Side-chain swaps in a minibinder against a cupin

The target is a cupin, a member of a protein family built around a small β-barrel. Its site combines an exposed strand edge with neighbouring loops and a stretch rich in acidic residues.

Target sequence: MHGYIQNLQQASVMNTDFRRVLYTGKYSQLLLVSLKPGEETGFIVHMQDQFLGVDKGMGHIIINGVTTEVETGYAIIVPAGVNHNLINTGKFDLKVHSVYSPPNHLDGTVCHLRVYADVTERLFDGVTTE

Starting binder, 72 residues: QPDDPEEEVEIVEVDGYTIRILYNKKTHNLMIIIKGPPYEVLKANPETARKIDRVIERAIREAEERARRAAQ

Structure prediction before any mutation:
């Protein structure tokens, strides 16, 4: 096993995919999110704890109907089972890295556009990167 | 990859929102994806928000019950 060892800040800022899974371990899944101005993830509920780190940009995170402004450097933890939505309120792309605990998406998932996520989303099936 | 026989999908329509409920029978993983008009529209319509919340609550309860039964 080699793991994942990269400049995460750099990878996040350079990412243009709506959602990109980077590494799926047994207990954690690392991924990137990029939102265009005005774009949002949409309201989502999942049974994993989710960490999000804002790498570049600004937005709103809505957790159980409570809106909080976030920007570069913010950490967000969404507890399992909690409805949430991340919205890009800035003029440039919002770049975020995220960790699900345990894994949420299929390993190797890349959704280039938000619209593909709506129709192609598949749940983690137990297959890790390594 | 087109089909995972362990993954179930339920679609619920609520006031212009489409709620996709994904459940894996083997792993008991659950995801709920809510698509529709932007948040500002939902914020202005608390009855729609309550309907969506009830769908979410039902889906979580059913998934937890199924997971509990499988563990016995």
């Amino acid at each position: 096993m080699h793991g994942y060892i990269q400049n995460l800040q750099q990878a996040s800022v350079m990412n243009t995919d709506f959602r990109r899974v980077l590494y799926t371990g047994k207990y954690s899944q690392l991924l990137l999110v990029s939102l265009k101005p005005g774009e949002e993830t949409g309201f989502i509920v999942h049974m994993q704890d989710q960490f999000l780190g804002v790498d570049k940009g600004m937005g709103h995170i809505i957790i159980n109907g409570v809106t909080t402004e976030v920007e570069t450097g913010y950490a967000i933890i969404v507890p399992a089972g909690v409805n949430h939505n991340l919205i890009n309120t800035g003029k440039f792309d919002l770049k975020v890295h995220s960790v699900y605990s345990p894994p949420n998406h299929l390993d190797g998932t890349v959704c280039h556009l938000r619209v593909y996520a709506d129709v192609t989303e598949r749940l983690f099936d137990g297959v890790t990167t390594e | 990859q087109p089909d995972d026989p362990e993954e179930e999908v339920e679609i619920v329509e609520v006031d212009g929102y489409t709620i996709r409920i994904l459940y894996n029978k083997k792993t008991h993983n659950l995801m709920i994806i809510i698509k529709g008009p932007p948040y500002e529209v939902l914020k202005a319509n608390p009855e729609t928000a309550r309907k969506i919340d009830r769908v979410i609550e039902r889906a979580i309860r059913e998934a937890e019950e199924r997971a509990r039964r499988a563990a016995q």

All structures and binding outcomes here are computed by a model, not measured.

At the start, the binder's third strand pairs with the target's edge: binder L30, I32 and I34 form backbone hydrogen bonds with target M47, V45 and F43, respectively. Binder helix residues Y39, I56 and I60 cover these target side chains, while binder L22 and M31 rest against target E121 and L123. Each mutant is compared with the template, the best design so far, which is initially this starting binder. Swaps always refer to the binder.

R20E+I34R gives a predicted loss. Binder R20 donated a hydrogen bond to the backbone of target D118, whereas E20 finds no lasting partner. R34 keeps the backbone pairing and packing with target F43. An added negative charge may suit the acidic stretch poorly, but the two swaps cannot be separated here.

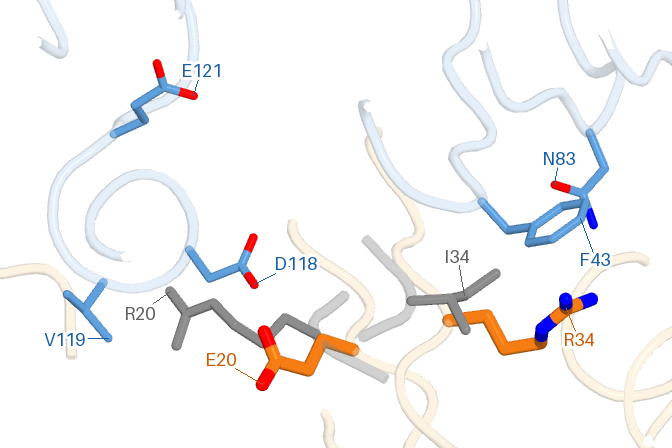
R20E+I34R near target F43 and D118, with old side chains gray, new ones orange and target residues blue. Dashes in these pictures mark polar contacts in a single prediction; the text counts only contacts that most of the models share.

With Y23K+I56H, predicted affinity is far lower. Binder Y23 only grazed target L123, while I56, on the second helix, lay against target V45. The model cannot place this mutant reliably, so its contacts are unknown. Polar replacements might disturb the hydrophobic cover over V45 or the binder's own core.

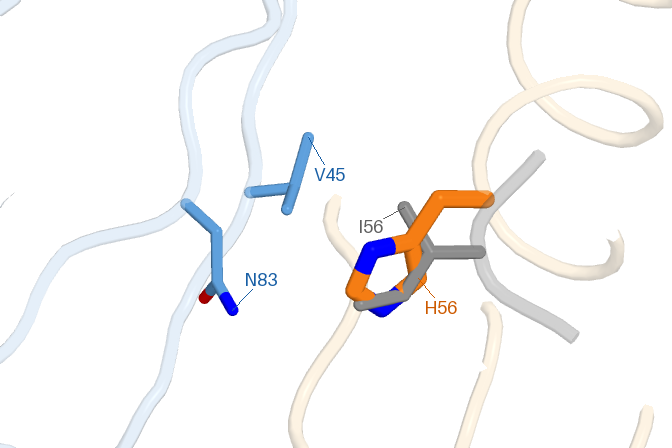
I56H beside target V45 and N83.

I32S is less likely to bind, by the model. Serine preserves the third strand's backbone bond to target V45 but gives up isoleucine's packing against it. This single swap suggests that strand pairing benefits from a hydrophobic side chain alongside it.

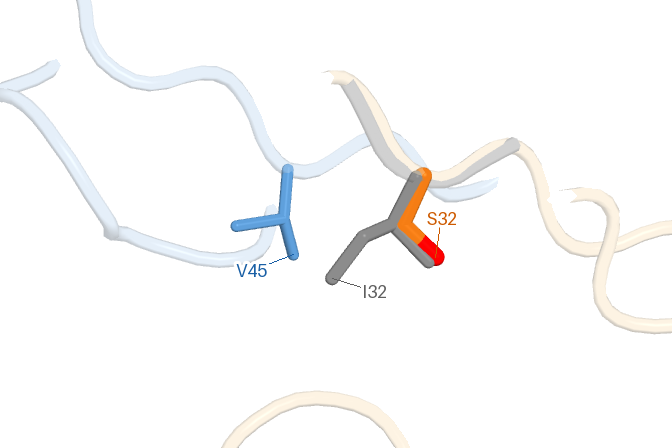
I32S opposite target V45.

Q1S+E7Q brings a large predicted gain and becomes the template. On the first strand, binder E7 hydrogen-bonded to the backbone of target L123; Q7 bonds to the backbones of both E121 and L123. An amide can donate as well as accept hydrogen bonds, and carries no charge to repel nearby acids. At the binder's tip, S1 loses a backbone bond to target R122, while elsewhere binder T27 and N29 gain bonds to target F124 and N104, respectively. The amide offers a plausible explanation, though neither swap is tested alone.

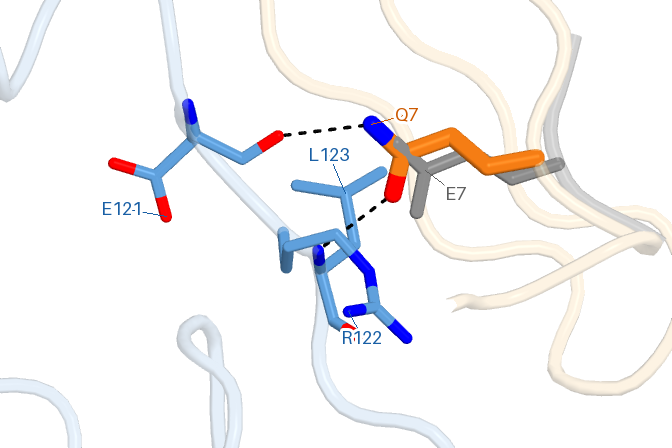
E7Q alongside target E121, R122 and L123.

N29W produces a large predicted loss. Binder N29, on the third strand, hydrogen-bonded to target Q48 and N104 and touched L123. Tryptophan instead lies against target M47, Q48 and P102. Its broad ring apparently cannot make up for a small, well-placed polar group.

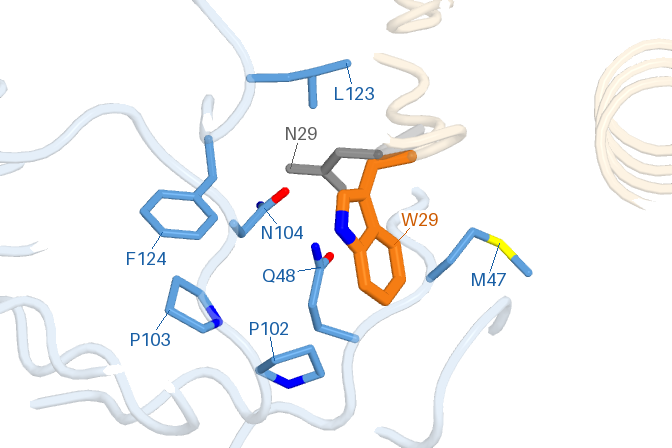
N29W among target M47, Q48, P102 and N104.

L22I leaves predicted affinity about the same, and the template stays. Either side chain reaches from the second strand to target E121 and L123, so the position of the branch seems to matter little.

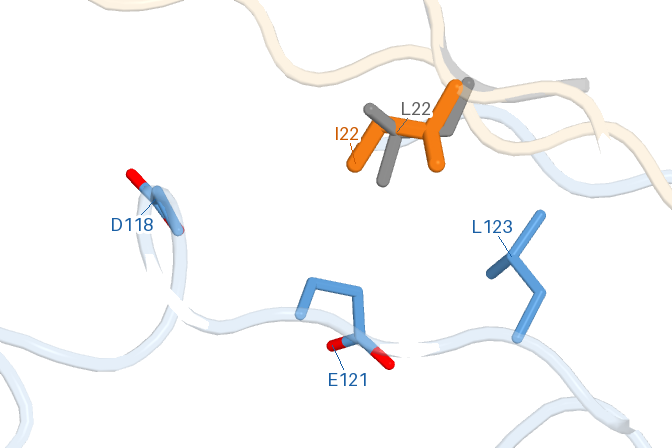
L22I facing target E121 and L123.

L22Q+I34G also makes no clear predicted difference and is set aside. Binder Q22 still touches target L123, and trades packing on E121 for a hydrogen bond to its backbone. G34 retains backbone pairing with target F43 but loses side-chain packing, while binder I19 now meets that ring. These new contacts may offset the lost ones.

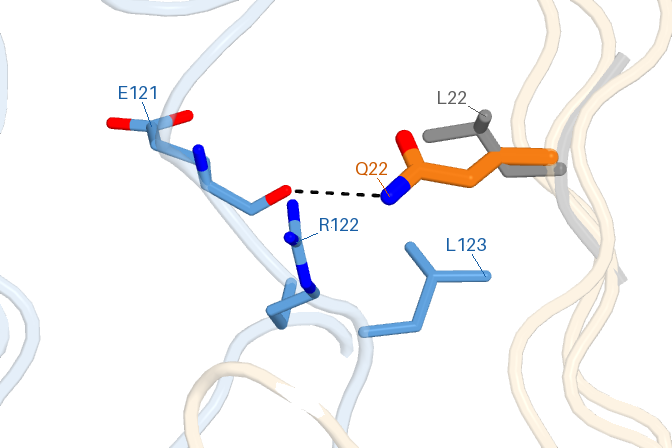
L22Q near target E121, R122 and L123.

Predicted affinity is lower for M31K. From the third strand, methionine nestled among target I44, H105, E121 and L123. Lysine forms a salt bridge with E121, but loses H105 and approaches the positive charge of target R19. Binder N29 also loses a bond to target N104. Repulsion and the cost of burying a charge probably outweigh the salt bridge.

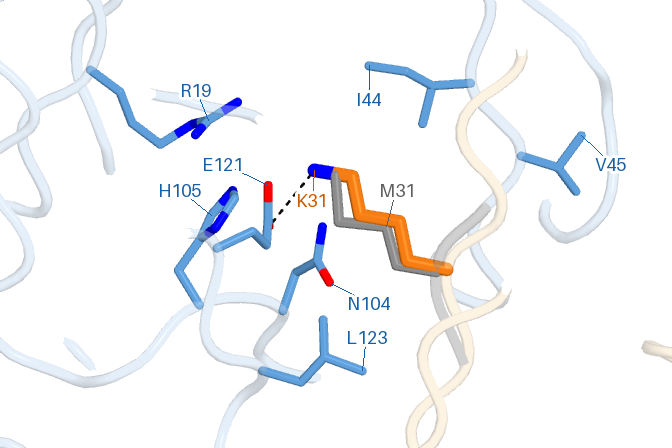
M31K amid target R19, I44, H105 and E121.

By the model, S1V+T27S is about as likely to bind as the template, which is retained. Binder position 1 remains at the fringe of target R122. In the loop before the third strand, S27 keeps threonine's bond to the backbone of target F124 and its contact with D125, suggesting that either small hydroxyl side chain serves.

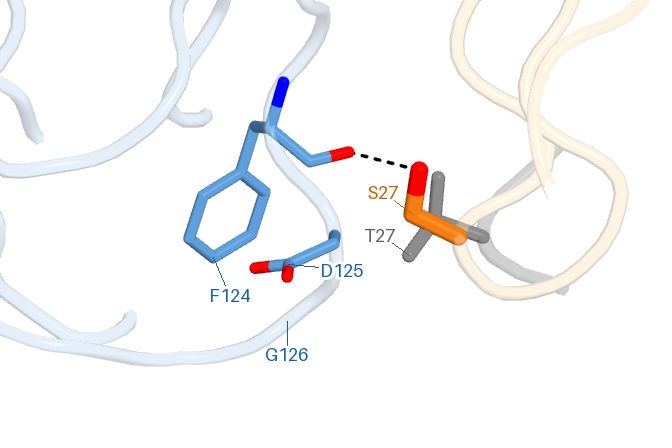
T27S beside target F124, D125 and G126.

S1W+R20E results in a predicted loss. Binder S1 skimmed target L106 and R122, and tryptophan settles against nothing. E20 again lacks arginine's bond to the backbone of target D118. Both mutants containing R20E fare worse, which casts suspicion on an acid here without isolating its effect.

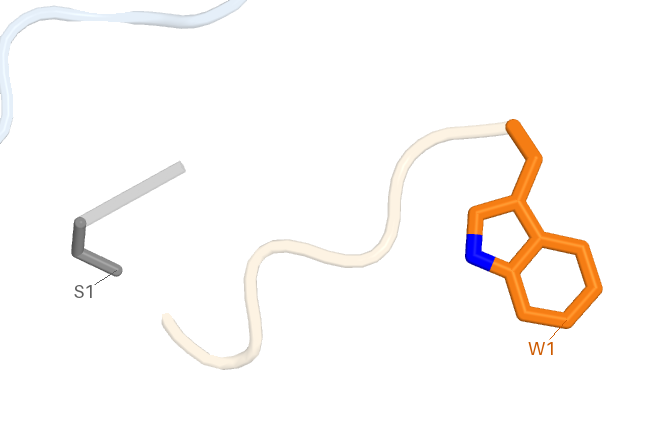
S1W, with the old binder overlaid on the new pose and no target residue near enough to draw.

L30E+I32W is far less likely to bind, according to the model. Binder L30 and I32 sat against target M47 and V45, and the mutant has no dependable pose to compare. A charge beside methionine, a bulky ring in the middle of the paired strand, or both could spoil the fit.

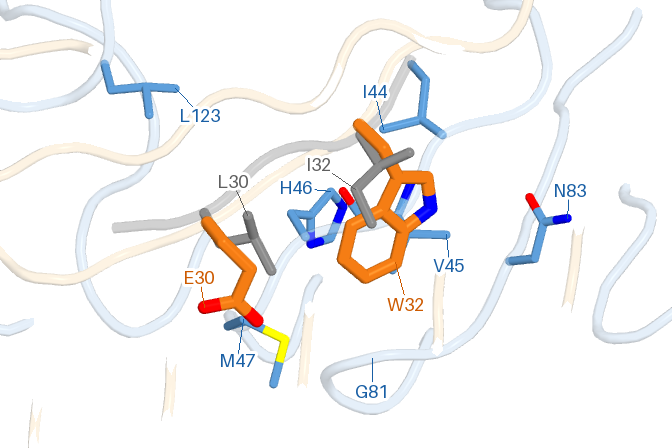
L30E+I32W overlaid on the template's pose, near target V45, H46 and M47.

N24Q yields a predicted gain and is carried forward. Binder N24, on the second strand, touched target L123; Q24 touches D125 as well. The extra methylene probably lets the side chain cover more of this loop while remaining polar and neutral.

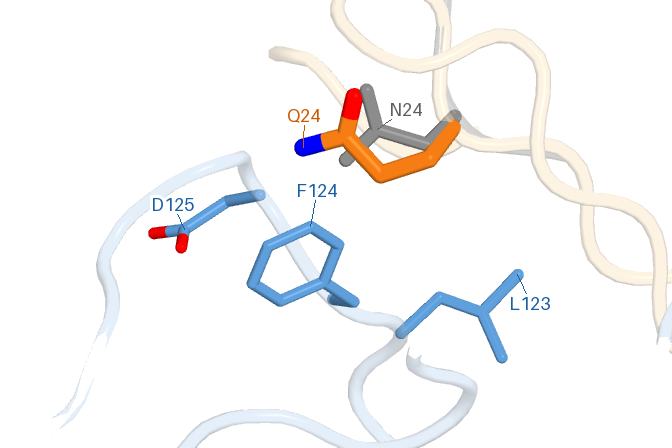
N24Q next to target L123, F124 and D125.

For L30I+E64N, predicted affinity is essentially unchanged, so neither swap is kept. Binder I30 meets target M47 as leucine did, and N64, on the second helix, gives up only a glancing contact with it. Binder R20 loses its bond to target D118, hinting that this bond is dispensable.

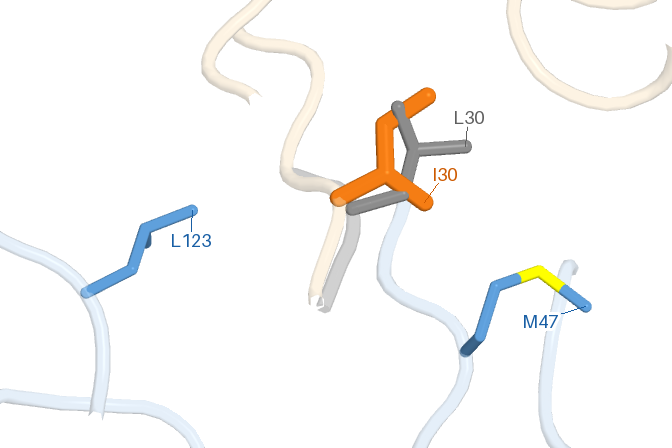
L30I with target M47 and L123.

L22I+N29P lowers predicted affinity. Binder I22 keeps its contacts and was neutral alone on an earlier template, which points to the proline. P29 still touches target L123 but makes no hydrogen bonds to Q48 or N104. Both replacements at this position remove those bonds, the likely common cause of their losses.

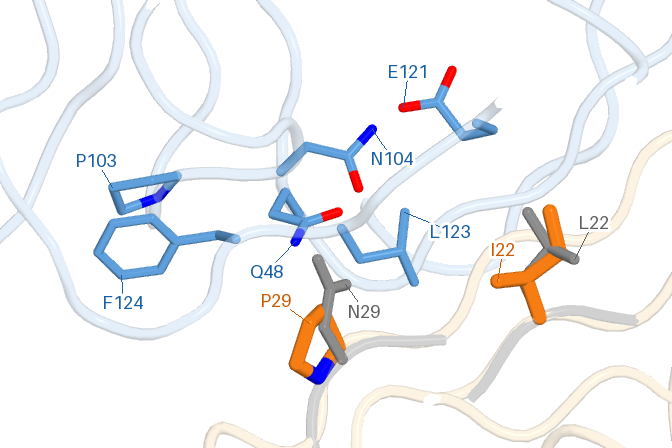
L22I+N29P near target Q48, N104, E121 and L123.

Predicted affinity is higher with D4Y+R54E, which becomes the template. In the binder's opening loop, D4 had no stable contact; Y4 lies against target R122 and hydrogen-bonds to the backbone of L123. Tyrosine suits such a spot, offering both a flat ring and a hydroxyl. Binder position 54, on the second helix, stays off the target before and after. The contacts favor tyrosine as the explanation, although E54 could contribute indirectly.

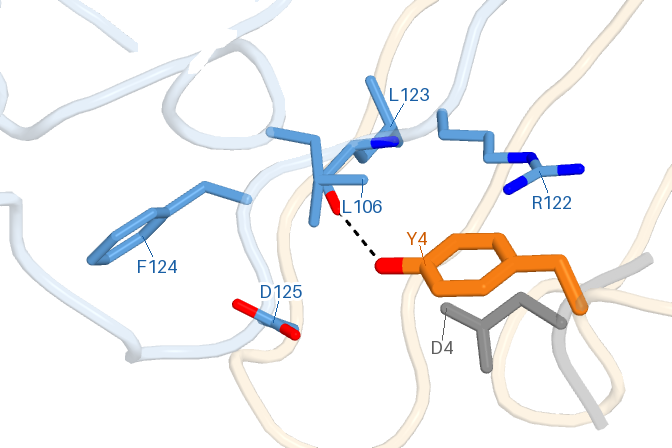
D4Y beside target L106, R122 and L123.

K43Q+I52V shows neither a clear predicted gain nor a loss, and the template stands. Neither helix position had a steady hold on the target. Binder Q43 now just brushes target G65 and V52 remains out of contact, consistent with peripheral roles.

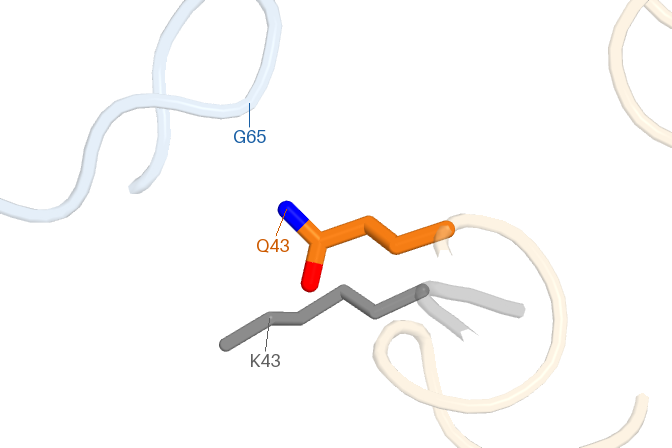
K43Q near target G65.

The best design of the series carries Q1S+D4Y+E7Q+N24Q+R54E, and its predicted affinity is far higher than that of the starting binder, with a confidently modelled interface.

Its sequence: SPDYPEQEVEIVEVDGYTIRILYQKKTHNLMIIIKGPPYEVLKANPETARKIDEVIERAIREAEERARRAAQ

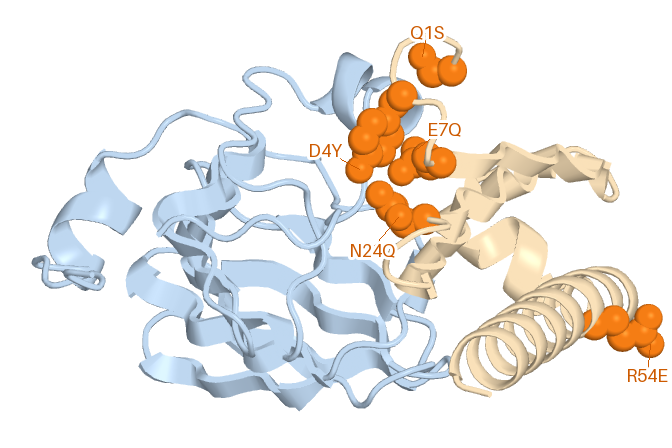
The whole final complex, with the target pale blue, the binder pale orange and side chains that differ from the start as orange spheres.

The predictions favor a binder that holds two parts of this target. Along the edge from target F43 to M47, they favor backbone pairing with a hydrophobic cover: isoleucine at binder position 32, leucine or isoleucine at 30, and support from Y39, I56 and I60. The side chain at 34 appears less critical, at least alongside L22Q.

Along the loop from target E121 to D125, they favor neutral side chains that pack against it or bond to its backbone: tyrosine at binder position 4, glutamine at 7 and 24, and threonine or serine at 27. Of these, only Q24 is tested alone. Binder position 22 is tolerant. Between the two regions, the preferred binder residues are N29, for its bonds to target Q48 and N104, and the uncharged M31.

The predictions argue against serine at binder position 32, tryptophan or proline at 29, and lysine at 31, even with its salt bridge. Paired swaps also counsel against an acid at 20, and strongly against Y23K+I56H and L30E+I32W, both of which alter the hydrophobic cover over the target's strand edge.